The target, a bacterial ferrous iron transporter FeoA-like domain-containing protein: MLNIKNGEMNKAYKIKRMDIANENMLYRLSAFGLTDDAIITIKQKCLFKGPCIIEVNGQQLSIRHCDACSIALEE

The starting binder, a 120-residue nanobody: DVQLVESGGGLVQAGGSLRLSCAASGFTFSDYPMYWGRQAPGKGREWVSGIGFNGNTPAYASSVKGRFTISRDNAKNTLYLQMNNLKPEDTALYYCARLDPRDVMGSDYWGQGTQVTVSS

Residues are numbered sequentially along each chain, without an antibody scheme. All structures and binding outcomes here were computed, and none has experimental support.

The site on the target comprised a helix carrying Y27, R28, A31 and F32, a strand running from Q59 to I63, and nearby R64 and D67. In the starting model, binder P33, L99, P101 and V104 gathered around target F32. The binder's CDR3 backbone hydrogen-bonded to target R28, S62 and R64, and its D108 formed a salt bridge with R28. Binder W47 rested on target Y27, and binder F53 on target Q59.

For G52T, in CDR2, the model expected binding to rise. The glycine had only grazed target A31, whereas threonine lay lightly along target S30, A31, F32 and G33. A short side chain probably filled spare room at the end of the helix without crowding it. This mutant became the running best.

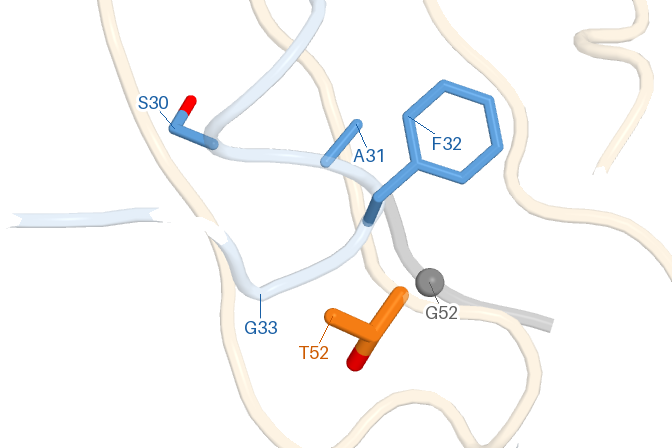
G52T, with the old residue in gray, the new side chain in orange and target S30, A31, F32 and G33 in blue. Dashes in these pictures mark polar contacts in a single prediction; only those that persist from model to model count as bonds in the text.

Introducing V104L into CDR3 decreased predicted affinity. Valine had nestled against target F32, L61 and I63 while pairing its backbone with that of S62. Leucine kept F32 and L61 but lost I63 and the S62 bond, and the salt bridge from binder D103 to target R64 also disappeared. The longer side chain may have levered the loop off the strand, outweighing some new packing elsewhere. Valine stayed.

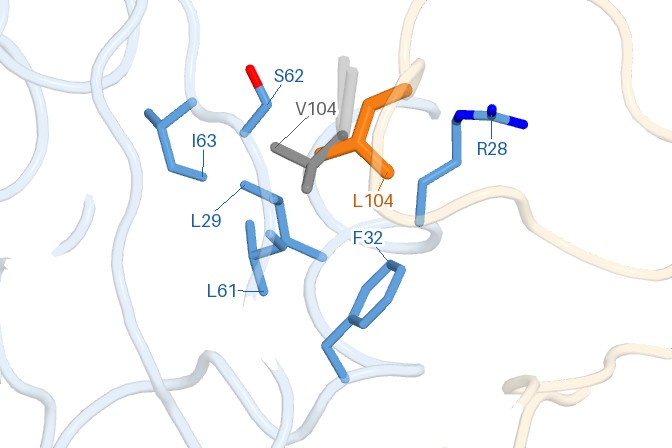
V104L with target R28, L29, F32, L61, S62 and I63.

G106D, also in CDR3, was flagged for lower predicted affinity and was dropped. The glycine backbone had hydrogen-bonded to target R28. An aspartate near an arginine might suggest a salt bridge, but this one hardly reached R28, and the backbone bond was lost. Glycine allows backbone angles that other residues resist, which the loop may have needed.

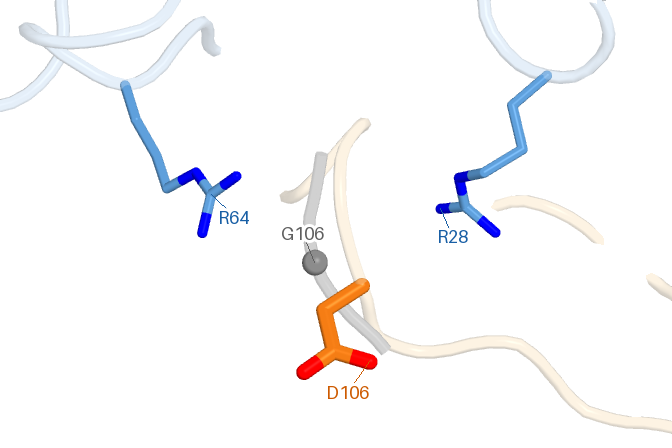
G106D with target R28 and R64.

L99F was strongly unfavorable for predicted binding. This CDR3 leucine had sat against target R28 and F32. The mutant could not be placed reliably on the target, so there were no new contacts to inspect, though a rigid aromatic ring was plausibly too large for the space. Leucine was retained.

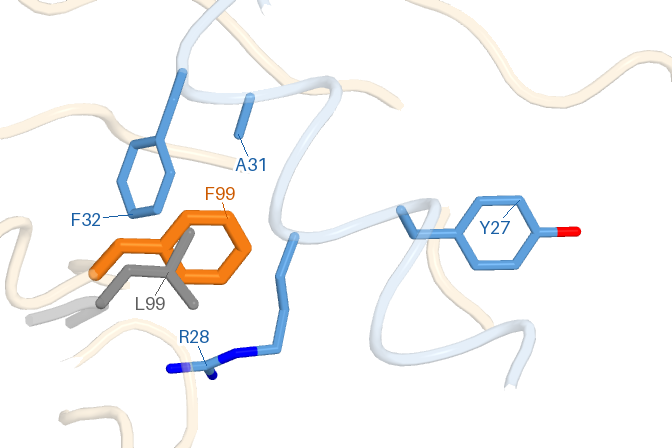
L99F with target Y27, R28, A31 and F32.

Adding P33W was expected to make binding much weaker. The compact CDR1 proline had lain against target A31 and F32, and with tryptophan the model found no dependable arrangement of the complex. Either the added bulk or the loss of proline's backbone constraint could have been responsible, and P33 remained.

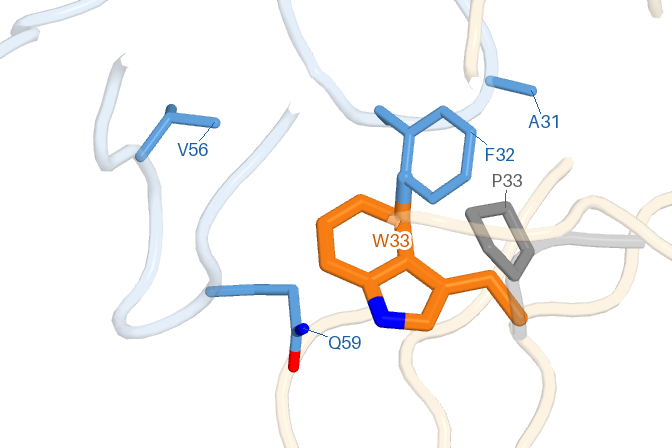
P33W with target A31, F32, V56 and Q59.

For M105Y, in CDR3, predicted binding rose. Methionine had contacted target M25, L29 and D67. Tyrosine lay against target M25, I63, R64 and D67, and hydrogen-bonded to D67 and the R64 backbone. These polar contacts apparently outweighed the losses, since binder P101 and V104 gave up their backbone bonds to target S62, and binder D103 its salt bridge. M105Y joined G52T in the running best.

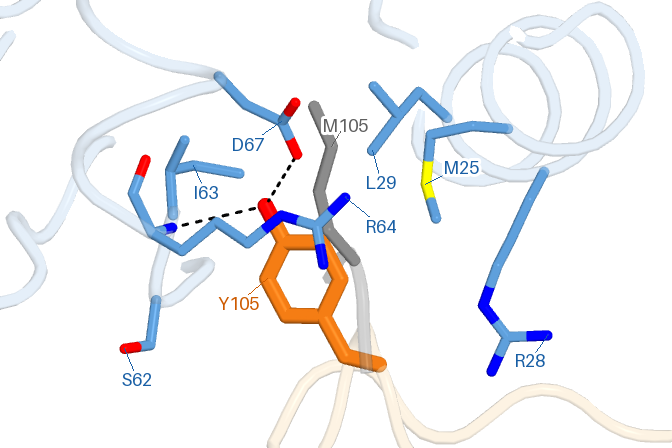
M105Y with target M25, L29, I63, R64 and D67 among the residues drawn.

Introducing G50M into CDR2 sharply decreased computed affinity. Glycine had just brushed target A31, while methionine pressed against target Y27, R28 and A31. The added contacts did not explain the fall, although the helix may have needed the room that glycine left. The mutation was discarded.

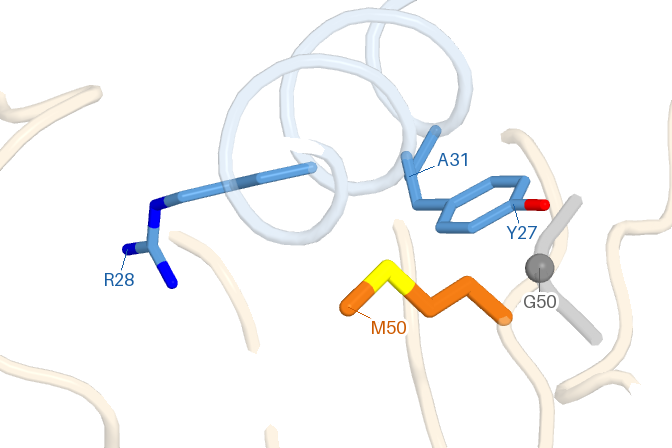
G50M with target Y27, R28 and A31.

T52W registered a steep drop in predicted affinity. Threonine's light contact with target S30 through G33 gave way to a complex with no trustworthy geometry. The space that had accepted threonine was probably too small for an indole ring, and the running best kept T52.

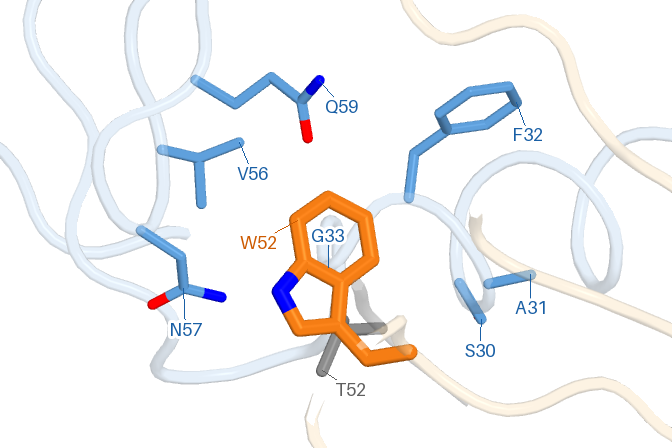
T52W with target S30 through G33, V56, N57 and Q59.

T52R was unfavorable for modelled binding. Arginine settled on target A31 instead of skimming the end of the helix, and the binder shifted. Binder M34 and Y35 gained contacts with target Y27, but binder D31, P33 and F53 lost theirs with target Q59, F32 and N57, respectively. Accommodating the long, charged side chain seemed to cost the original fit, so it was not kept.

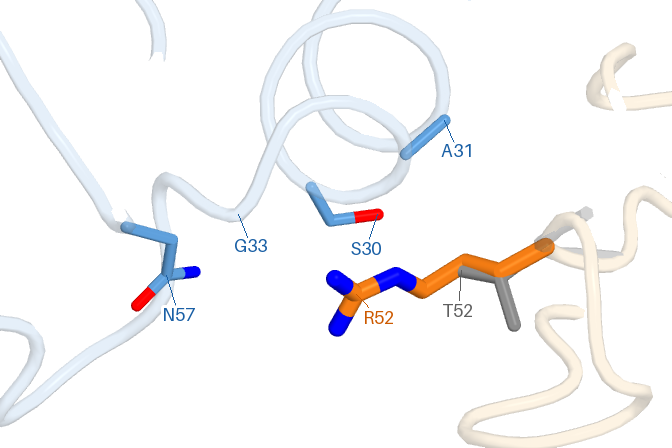
T52R with target S30, A31, G33 and N57, the old binder overlaid on the new pose.

Adding D31Q to CDR1 was expected to make little difference to binding. Aspartate and glutamine each hydrogen-bonded to target Q59 through the binder backbone, which probably explains why removing the charge mattered so little. The running best was unchanged.

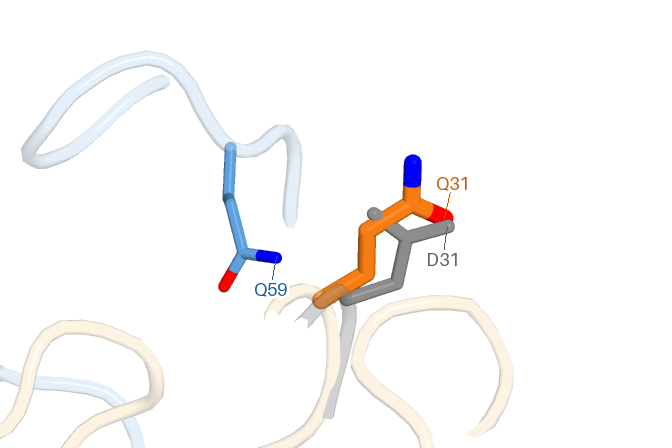
D31Q with target Q59.

For M34V, also in CDR1, the model expected binding to hold. Methionine had only a glancing contact with target A31, and valine had no consistent contact at all. There was apparently little to lose, and the mutation was not carried forward.

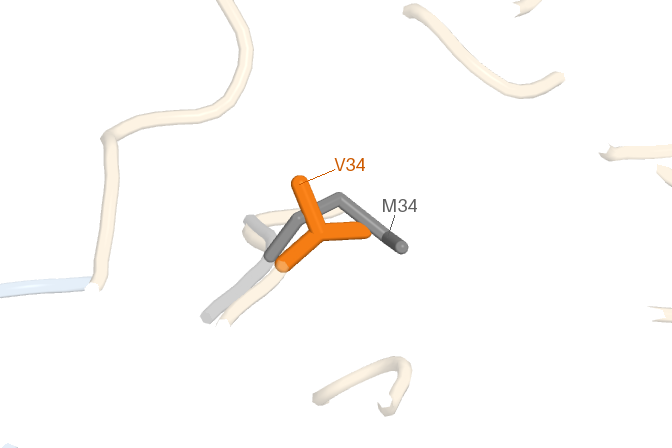
M34V, with no target residue close enough to be drawn.

Introducing A59H into CDR2 left predicted affinity about the same. Histidine leaned on target S30, which alanine had scarcely reached, but the closer contact brought no evident benefit. Alanine stayed.

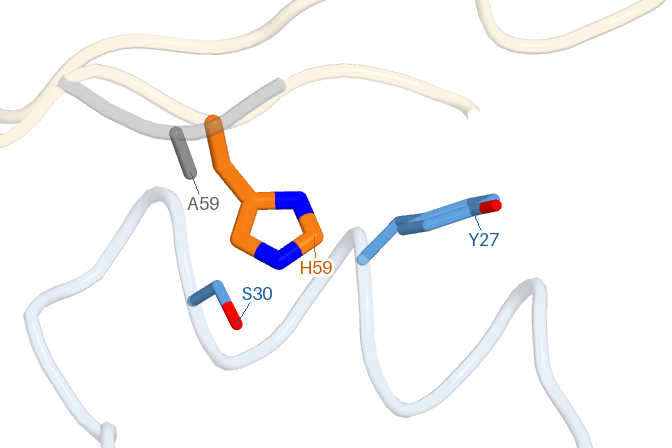
A59H with target Y27 and S30.

T52Y was flagged for much lower predicted affinity. In place of threonine's light touch, tyrosine lay against target F32, G33 and N57 and hydrogen-bonded to the backbone of target V56. Meanwhile binder P33 lost target A31, and binder F53 lost target N57. As with tryptophan and arginine, a large residue here seemed to disturb the surrounding fit, and threonine was retained.

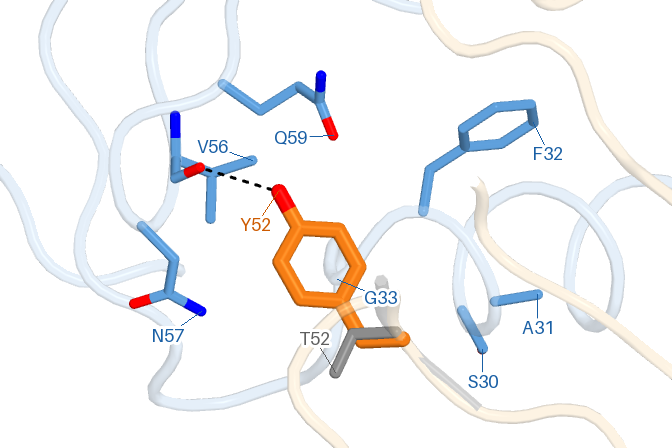
T52Y with target S30 through G33, V56, N57 and Q59.

L99I was strongly unfavorable for computed binding and was set aside. Isoleucine touched target R28 and F32 just as leucine had, and binder T52 even gained packing against F32, so the contacts did not account for the result. Taken with L99F, it suggested that leucine's particular shape mattered beyond its hydrophobicity.

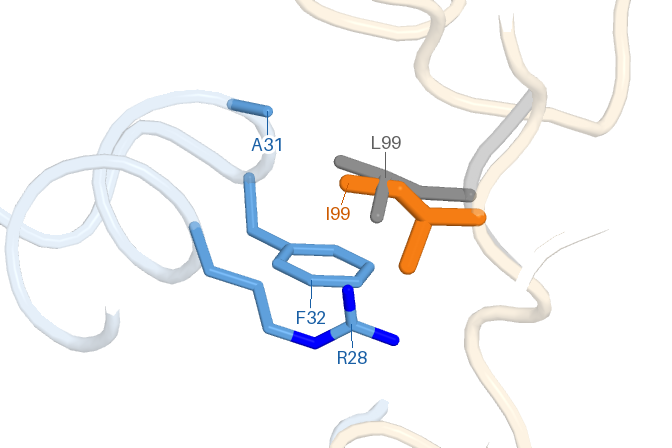
L99I with target R28, A31 and F32.

Adding Y105S was expected to make binding tighter. Serine gave up tyrosine's packing against target M25, I63 and D67, but still touched R64 and hydrogen-bonded to D67. Binder P101 and V104 regained their backbone bonds to target S62, and binder D103 its salt bridge to R64. A small hydroxyl side chain seemed to offer the D67 bond that methionine lacked while letting CDR3 settle against the strand. Serine replaced tyrosine in the running best.

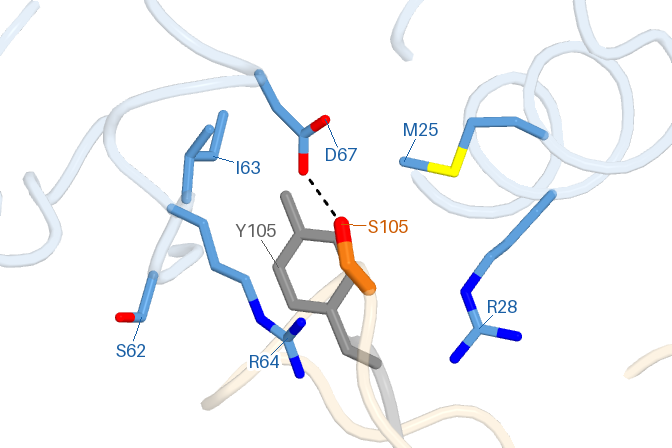
Y105S with target M25, R28, S62, I63, R64 and D67.

For P101L, in CDR3, the model expected binding to fall steeply. Proline had rested on target F32 and Q59 and paired its backbone with S62, whereas leucine only skimmed F32 and Q59 through L61. Binder R102 took up backbone pairing with target S62, and binder S105 switched its hydrogen bond from target D67 to R64. Binder D103 lost its salt bridge, and V104 its contact with target I63. Proline had probably held the whole loop in shape, and it stayed.

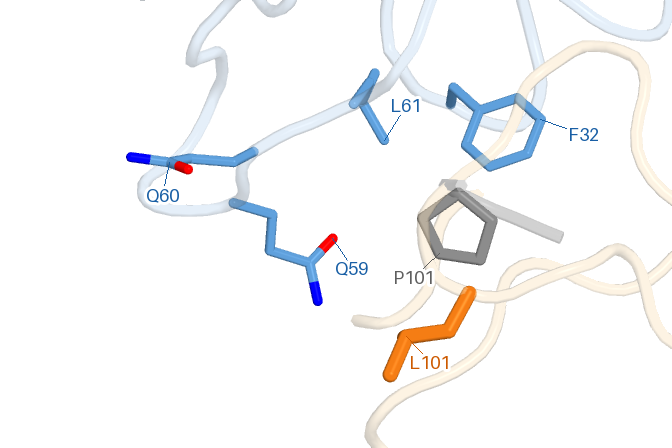
P101L with target F32, Q59, Q60 and L61.

The best design in the series was G52T+M105S relative to the start. It ranked far above the starting binder in predicted binding, and its interface was modelled with confidence.

Its sequence: DVQLVESGGGLVQAGGSLRLSCAASGFTFSDYPMYWGRQAPGKGREWVSGITFNGNTPAYASSVKGRFTISRDNAKNTLYLQMNNLKPEDTALYYCARLDPRDVSGSDYWGQGTQVTVSS

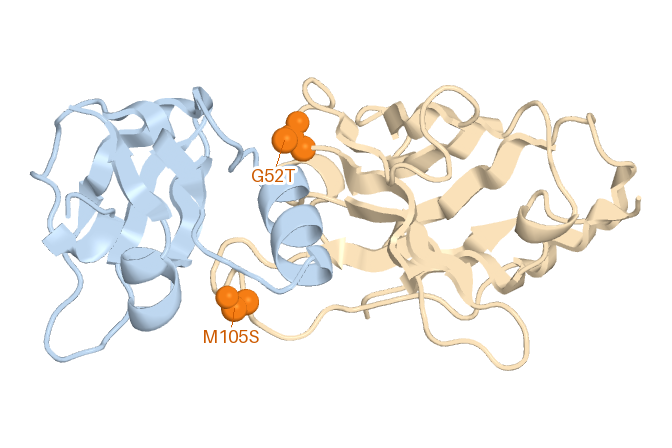
The whole final complex, with the target in pale blue, the binder in pale orange and the side chains of G52T+M105S as orange spheres.

Overall, the predictions favored a binder that fitted closely around target F32 using nonpolar residues of modest size: P33, L99, P101 and V104. They also favored a CDR3 whose backbone lay against target S62, with G106 bonding to target R28 and the acidic D103 and D108 facing target R64 and R28. Small hydroxyl side chains did best at binder positions 52 and 105, with threonine beside the end of the target helix and serine beside target D67. Binder positions 31, 34 and 59 tolerated the mutations tried, without gain.

The changes to avoid were bulk at binder positions 33, 50 and 52, replacement of P101 or G106, and even conservative swaps at L99 and V104. Extra contacts alone were a poor guide to predicted binding against this target.